The target is a BolA family transcriptional regulator from unclassified Pelagibacteraceae, possibly just one domain of it. The binder is a 121-residue nanobody, numbered sequentially along its chain rather than by an antibody scheme. Nothing here has been made or assayed: every structure and binding effect is computed.

Target sequence: MINCMNLEKIKNLLINISQFEIIKIIDNSSSHASHKGVQGLLNNLTHVEIHVKNPNNLNRLDIHRQIYNNLNSEIELGLHSIEIKILKN

Starting design: QVQLQESGGGLVQPGGSLRLSCAASGRTDNIIIMSWFRQAPGKEREFVAVALGYSSTTFYADSVQGRFTVSRDDAKNTVYLQMNSLKPEDTAVYYCAIDRLVSDSSSYRYWGQGTQVTVSS

In silico complex, binder last:
């Protein structure tokens, strides 16, 4: 499925992060397209939600910076909403 | 190269308010994070607030939560810090910072020159 391929691409882009743990990646692109009243389903990844655990107590800003840095190529291709949820350890 | 210009600092009484602004100029494409830091005399520079790009997310240091509000205007490449209920402990030089994507998996952080905020009766 296209969403499975997009999510696997995001997972592979984040694979080199070692200071915190990626728990879950959610493609919210279709949900947000519907809520905005714009064209129907989008095939491109535009909205992603990422759940992380922070066992090493890295500061919150650095977690966001690392994720944004690794997703640069997707941002240039149309990813424009990145929600990061830091779960309790 | 990015240049940052802070403004809005000054002397204010306890309980007062100030609004800081920071405008970015030069290479302003791909600004992903806009943030505020501060440094009081004899202390290390500390995080205050951040407005994330590609998200409506903002977050704050515990010491300013509920009193300060950060916002950004991407059309003007400007970040703001509304500071309410100011306390003498908020006295510091306030710096804005931006992170700009420059290549795959990297960004540069640029710093302003700072603006003084003094809270004193």
């Amino acid at each position: 499925m296209i969403n499975c391929m997009n999510l696997e691409k995001i997972k592979n882009l984040l694979i080199n992060i070692s200071q915190f743990e990626i728990i879950k990646i959610i493609d919210n692109s279709s949900s947000h397209a519907s809520h905005k009243g714009v064209q129907g389903l989008l095939n491109n990844l535009t909205h992603v939600e990422i759940h992380v655990k922070n066992p090493n107590n890295l500061n919150r800003l650095d977690i966001h910076r690392q994720i944004y840095n690794n997703l640069n190529s997707e941002i240039e291709l149309g990813l424009h909403s990145i929600e990061i949820k830091i779960l309790k350890n | 190269q990015v240049q940052l210009q802070e403004s809005g600092g000054g002397l204010v009484q306890p309980g007062g308010s100030l609004r800081l602004s920071c405008a970015a100029s030069g290479r302003t494409d791909n600004i992903i994070i806009m943030s505020w830091f501060r440094q009081a005399p004899g202390k290390e520079r500390e995080f205050v607030a951040v407005a994330l790009g590609y998200s409506s997310t903002t977050f704050y240091a515990d010491s300013v939560q509920g009193r300060f509000t950060v916002s950004r205007d991407d059309a003007k490449n400007t970040v703001y810090l509304q500071m309410n209920s100011l306390k003498p402990e908020d006295t510091a030089v306030y710096y804005c910072a931006i992170d700009r994507l420059v290549s795959d998996s990297s960004s540069y952080r640029y710093w302003g020159q700072g603006t003084q905020v003094t809270v004193s009766s």

The nanobody sits mainly on a helical face of the target. In CDR1, Ile32 meets target Tyr68, and Ile33 meets target Leu61 and Arg65. Framework Phe47 and the CDR2 residues Val50, Leu52 and Phe59 gather around the target's Arg60, Leu61 and His64. The backbone of binder Gly53 hydrogen-bonds to Tyr68, and binder Tyr54 reaches Ile75, His80 and Ile82. In CDR3, Asp99 forms a salt bridge with target Arg65, with the like-charged Arg109 close by, while Leu101 and Ser107 contact the target farther along the helix. Each mutant is built on the incumbent, the best design so far, and compared with it.

## Mutant 1: position 107

Carrying tyrosine in place of Ser107, the binder is predicted to bind less well than the incumbent. This CDR3 serine hydrogen-bonds to target Asn69. The mutant has no reliable docked position, so its contacts cannot be read, but a large ring may fit poorly where a small hydroxyl sits. Ser107 stays.

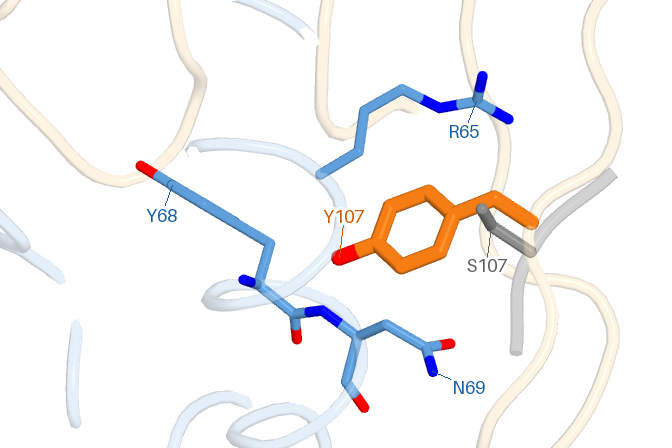
Tyrosine in place of Ser107 near target Arg65, Tyr68 and Asn69, with the old side chain gray, the new one orange and target residues blue. Only one of the repeated predictions is pictured each time, with dashes for its possible hydrogen bonds; some don't hold up in repeat predictions, and the text doesn't count them.

## Mutant 2: position 101

Valine in place of Leu101 renders the binder less potent in the prediction. The CDR3 leucine rests against target Asn72 and Ile75, whereas the valine mutant cannot be placed with confidence. Shorter and branched nearer the backbone, valine may not reach the same surface. Leucine is kept.

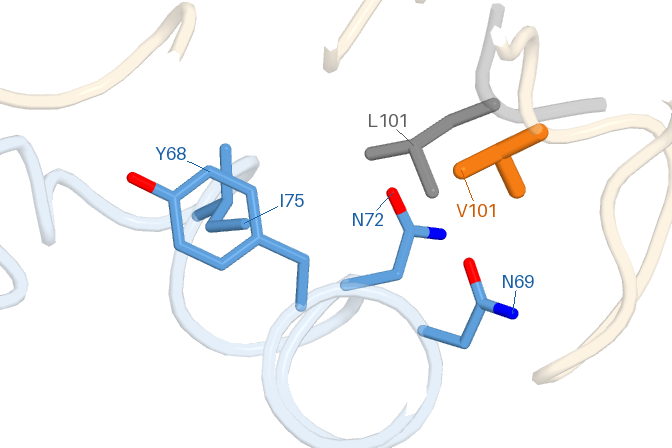
Valine in place of Leu101, with target Tyr68, Asn69, Asn72 and Ile75.

## Mutant 3: position 59

Glutamate in place of Phe59 gives what is likely, by computation, a poorer binder than the incumbent. The CDR2 ring covers target Arg60, Leu61 and His64, and no dependable binding mode emerges without it. Although a carboxylate could pair with Arg60, it presumably makes a poor cover for Leu61. The mutation is dropped.

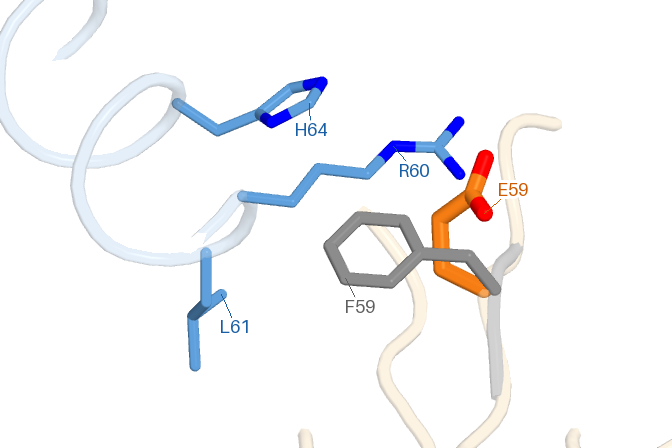
Glutamate in place of Phe59, overlaid on the incumbent's pose beside target Arg60, Leu61 and His64.

## Mutant 4: position 33

With phenylalanine in place of Ile33, predicted affinity rises. The CDR1 isoleucine touches target Leu61 and Arg65, and the ring keeps both while extending to His64 and Tyr68. Binder Leu52 also gains contact with Tyr68. Elsewhere, binder Phe47 leaves Leu61, and Asp99 and Arg109 stop pressing against Arg65, though the salt bridge survives. A broad, flat side chain seems to fill this stretch of the helix better. This mutant becomes the incumbent.

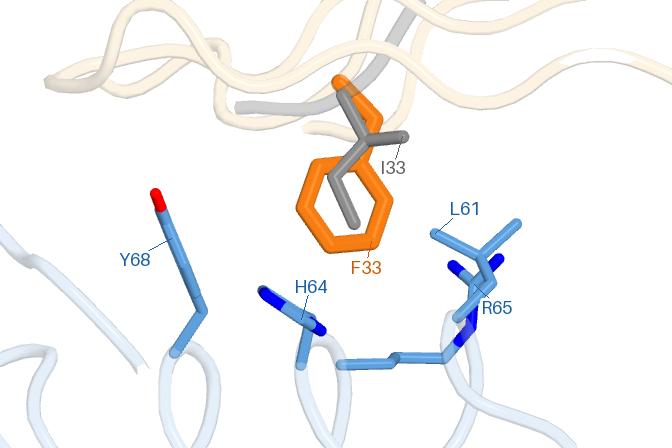
Phenylalanine in place of Ile33, with target Leu61, His64, Arg65 and Tyr68.

## Mutant 5: position 33

With aspartate in place of Phe33, the modelled engagement with the target fades sharply. The ring's spread from target Leu61 to Tyr68 gives way to an uncertain placement. Arg65 offers an opposite charge, but a short carboxylate probably costs too much to bury and covers too little. Phe33 remains.

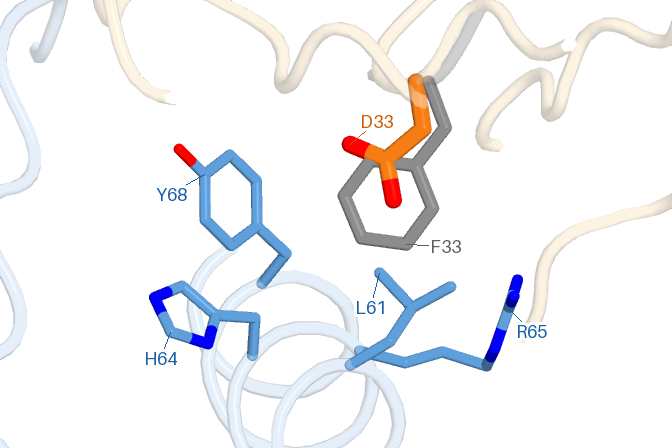
Aspartate in place of Phe33, overlaid on the incumbent's pose beside target Leu61, His64, Arg65 and Tyr68.

## Mutant 6: positions 33 and 107

Carrying glycine in place of Phe33 and tyrosine in place of Ser107, the binder is predicted to be severely impaired. The pair removes both the CDR1 ring and the CDR3 serine that bonds to target Asn69, and no clear complex results. The tyrosine has already fared poorly alone, but this mutant cannot apportion the loss. Neither mutation is kept.

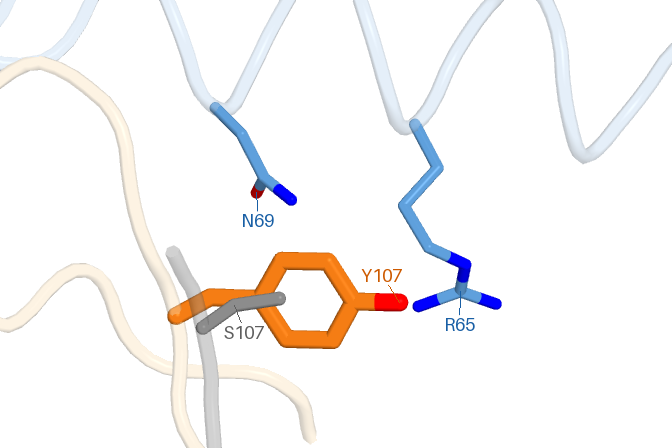
Tyrosine in place of Ser107, overlaid on the incumbent's pose beside target Arg65 and Asn69.

## Mutant 7: positions 55 and 102

Methionine in place of Ser55 and tyrosine in place of Val102 render the binder far less potent, as modelled. Ser55 in CDR2 only grazes target Tyr68 and Ile82, and Val102 in CDR3 has no persistent contact, yet the mutant docks unreliably. Such light contacts do not explain the loss, though added bulk may disturb either loop. Both are discarded.

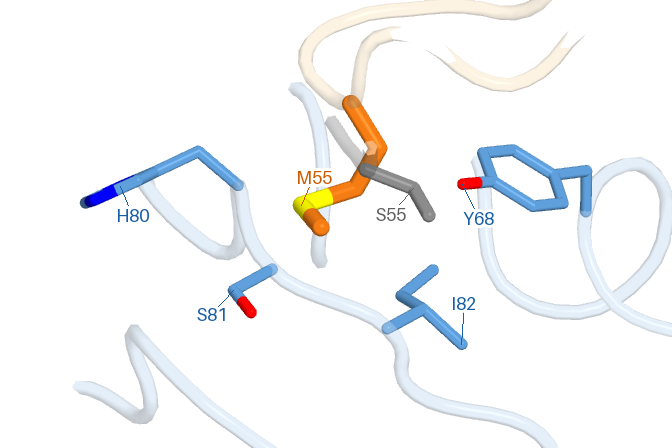
Methionine in place of Ser55, with target Tyr68, His80, Ser81 and Ile82.

## Mutant 8: position 59

Tryptophan in place of Phe59 yields what is expected to be a much poorer binder. Phenylalanine lies over target Arg60, Leu61 and His64, while the tryptophan mutant finds no convincing position. The chemistry is similar, so the larger ring may be hard to accommodate in this particular design. The incumbent stands.

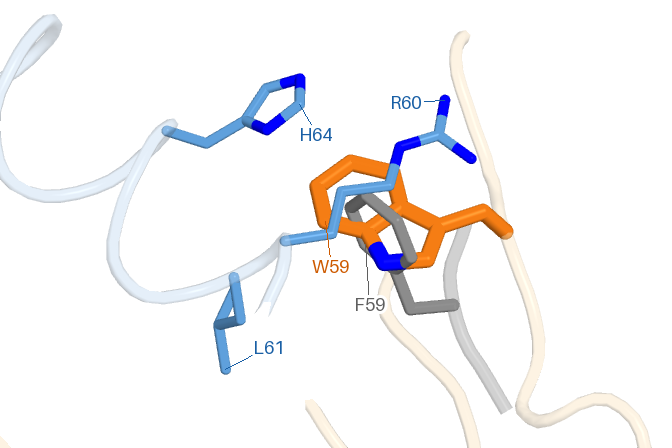
Tryptophan in place of Phe59, with target Arg60, Leu61 and His64.

## Mutant 9: positions 55 and 101

Put tryptophan in place of Ser55 and isoleucine in place of Leu101, and computed affinity falls steeply. In the incumbent, Ser55 brushes target Tyr68 and Ile82, and Leu101 now leans on Asn69 and Asn72. The mutant's placement is unresolved. It again brings bulk to position 55 and early branching to position 101, and either could be responsible. Neither goes forward.

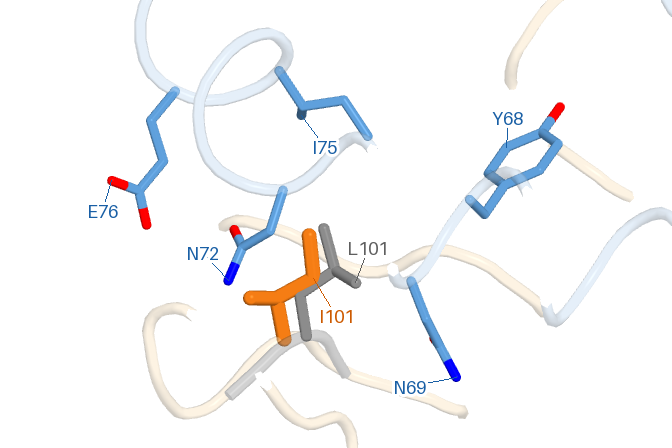
Isoleucine in place of Leu101, overlaid on the incumbent's pose beside target Tyr68, Asn69, Asn72, Ile75 and Glu76.

## Mutant 10: position 54

With glutamate in place of Tyr54, predicted engagement weakens greatly. This CDR2 tyrosine nestles among target Tyr68, Ile75, His80 and Ile82, and its backbone hydrogen-bonds to that of Ile82. Glutamate could in principle keep that bond, yet no trustworthy complex forms, which suggests that this largely nonpolar patch prefers the ring to a charge. Tyr54 is retained.

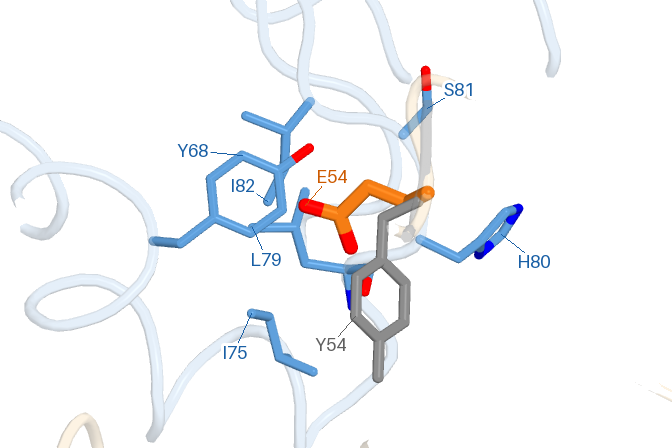
Glutamate in place of Tyr54, overlaid on the incumbent's pose beside target Tyr68, Ile75, Leu79, His80, Ser81 and Ile82.

## Mutant 11: positions 52 and 105

Carrying glutamine in place of Leu52 and asparagine in place of Ser105, the binder is computed to bind far more weakly. Leu52 in CDR2 lies against target His64 and Tyr68, while Ser105 in CDR3 skims Asn69 and Asn70. The mutant has no settled orientation. A polar amide between those target rings is a plausible cost, but the mutations are not tested separately. Both are dropped.

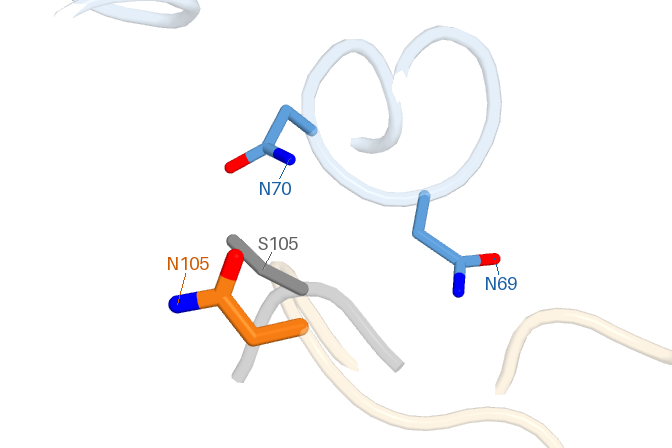
Asparagine in place of Ser105, overlaid on the incumbent's pose beside target Asn69 and Asn70.

## Mutant 12: positions 59 and 99

Tryptophan in place of Phe59 and glutamate in place of Asp99 render the binder more potent in the prediction. Tryptophan covers the same target residues as phenylalanine: Arg60, Leu61 and His64. Glutamate keeps the salt bridge to Arg65 and also lies against that side chain. Meanwhile binder Leu52 loses contact with Tyr68, and the hydrogen bonds from binder Gly53 to Tyr68 and Ser107 to Asn69 disappear.

Mutant 8 differs only in having Asp99, so glutamate makes the difference when Trp59 is present. Its longer reach may preserve the salt bridge while the binder shifts to fit the larger ring. Whether it helps alone is untested. The double mutant is the new incumbent.

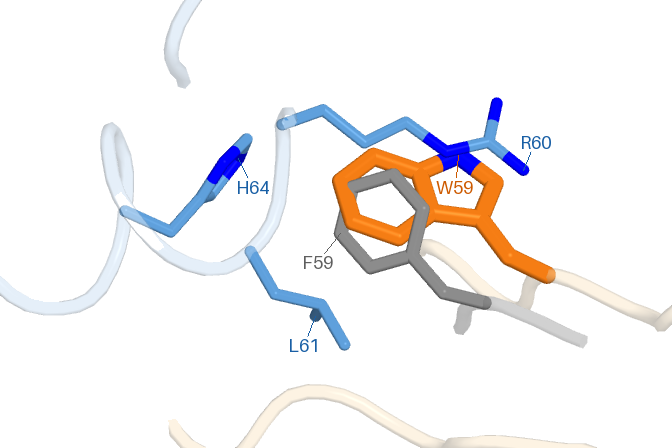
Tryptophan in place of Phe59, with target Arg60, Leu61 and His64.

## Mutant 13: position 33

Glycine in place of Phe33, this time alone, makes a likely far poorer binder by prediction. No side chain remains to meet target Leu61, His64, Arg65 and Tyr68, and the docking becomes indeterminate. A gap in the middle of the interface is the probable cause, perhaps with a looser CDR1. Phenylalanine stays.

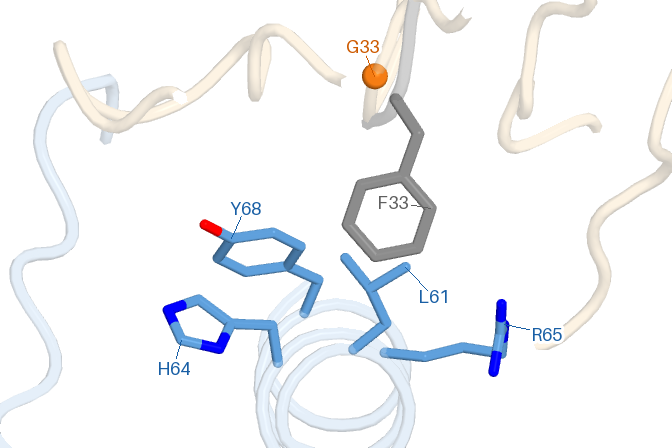
Glycine in place of Phe33, overlaid on the incumbent's pose beside target Leu61, His64, Arg65 and Tyr68.

## Mutant 14: position 33

When methionine goes in place of Phe33, expected affinity falls. Methionine still reaches target Leu61 and Arg65 but gives up His64 and Tyr68, much like the original isoleucine. A nonpolar chain apparently suffices to seat the binder, while a ring also engages the target's aromatic side chains. The incumbent is unchanged.

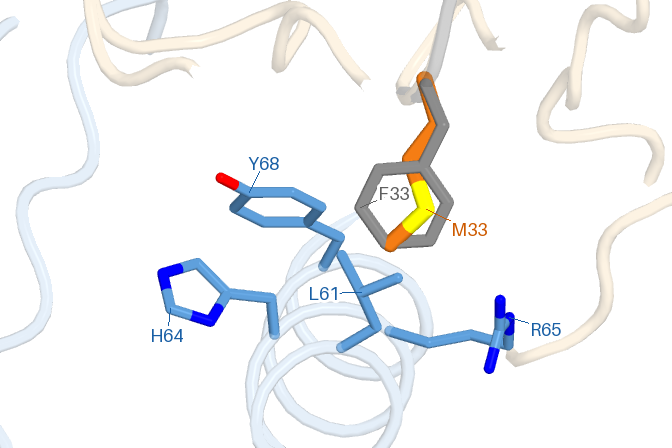
Methionine in place of Phe33, with target Leu61, His64, Arg65 and Tyr68.

## Mutant 15: position 106

With glycine in place of Ser106, the modelled engagement strengthens. Both residues make only glancing contact with target Asn69. Binder Glu99 keeps its salt bridge but no longer lies against Arg65, and the backbone of binder Ser103 loses a hydrogen bond to Asn72. These contacts do not explain the gain, though glycine may let CDR3 adopt a less strained shape. This mutant takes over as the incumbent.

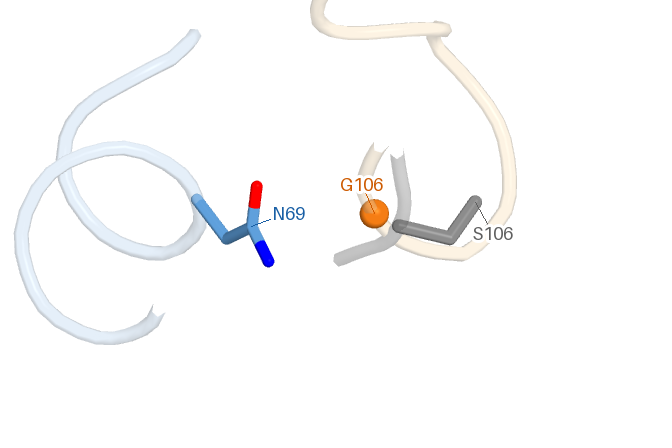
Glycine in place of Ser106, with target Asn69.

## Mutant 16: position 32

Carrying leucine in place of Ile32, the binder is predicted to bind much less well. Either CDR1 isomer touches target Tyr68, but with leucine, binder Leu101 loses its own contact with that ring. Shifting the branch point may upset how the loops close around Tyr68, although so small a change hardly accounts for so large a drop. Ile32 is kept.

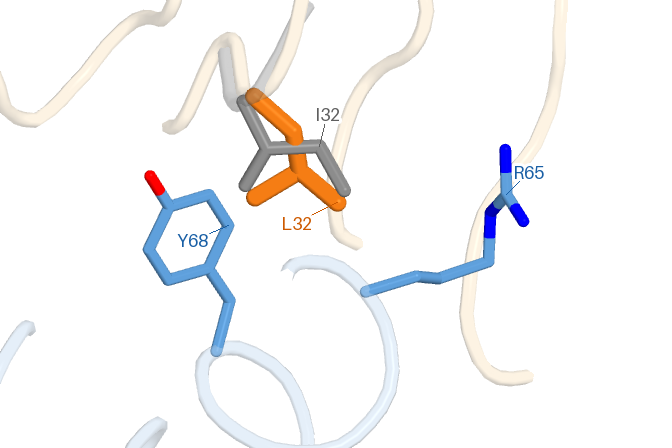
Leucine in place of Ile32, with target Arg65 and Tyr68.

## Mutant 17: position 50

Proline in place of Val50 renders the binder far less potent, according to the computation. Valine touches target Leu61 from the base of CDR2, and the proline mutant cannot be positioned reliably. Proline lacks a backbone amide hydrogen and may distort the strand that supports the loop. Valine remains.

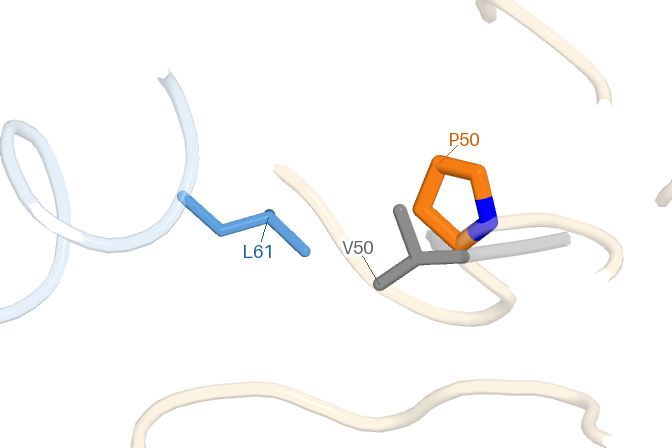
Proline in place of Val50, overlaid on the incumbent's pose beside target Leu61.

## Mutant 18: position 52

Tyrosine in place of Leu52 gives a binder predicted to be much poorer than the incumbent. Leucine sits against target His64, and with tyrosine no well-defined complex appears. Binder Phe33 and Trp59 already contact that histidine, so another ring may crowd the site. The mutation is not kept.

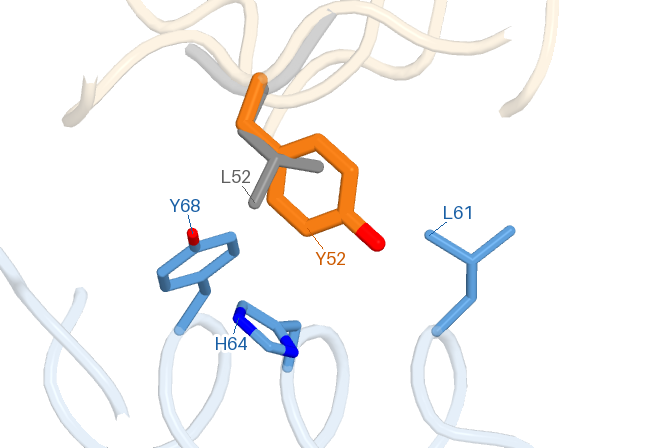
Tyrosine in place of Leu52, overlaid on the incumbent's pose beside target Leu61, His64 and Tyr68.

## The resulting design

The best design overall is mutant 15, which carries Phe33, Trp59, Glu99 and Gly106. It is predicted to bind far better than the starting design, with moderate confidence in its interface.

Final design: QVQLQESGGGLVQPGGSLRLSCAASGRTDNIIFMSWFRQAPGKEREFVAVALGYSSTTWYADSVQGRFTVSRDDAKNTVYLQMNSLKPEDTAVYYCAIERLVSDSGSYRYWGQGTQVTVSS

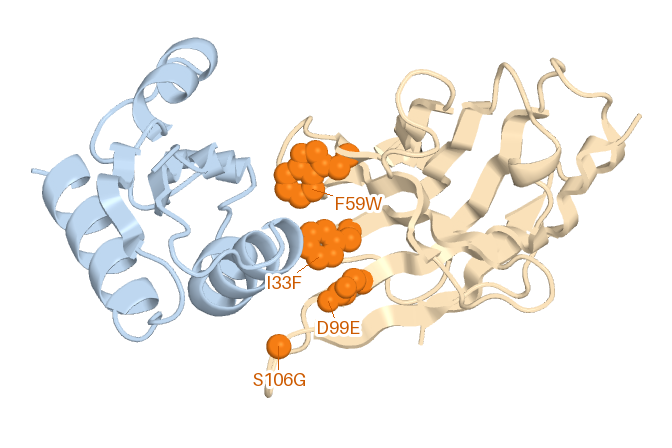
The whole final complex, with the target pale blue, the binder pale orange and the side chains that differ from the start as orange spheres.

## What this target wants

The predictions favor a nonpolar, largely aromatic cover over the target's Leu61, His64 and Tyr68. At binder position 33, phenylalanine does better than isoleucine or methionine, and far better than glycine or aspartate. Tyr54 fills the patch at target Ile75, His80 and Ile82. Position 59 suits a ring over target Arg60, Leu61 and His64, but tryptophan is favored only alongside Glu99, the salt-bridge partner of target Arg65.

Around those rings, the predictions favor keeping the binder's aliphatic residues as they are: Ile32 on Tyr68, Val50 on Leu61, Leu52 on His64, and Leu101 on Tyr68, Asn69 and Asn72. Even close substitutes at 32 and 101 lose ground. Glycine is preferred to serine at 106, for reasons the contacts leave open.

The predictions argue against acidic side chains at binder positions 33, 54 and 59, even where a target arginine is near, and against proline at 50 and tyrosine at 52 or 107. Bulk at 55 is also suspect, though it appears only together with other mutations.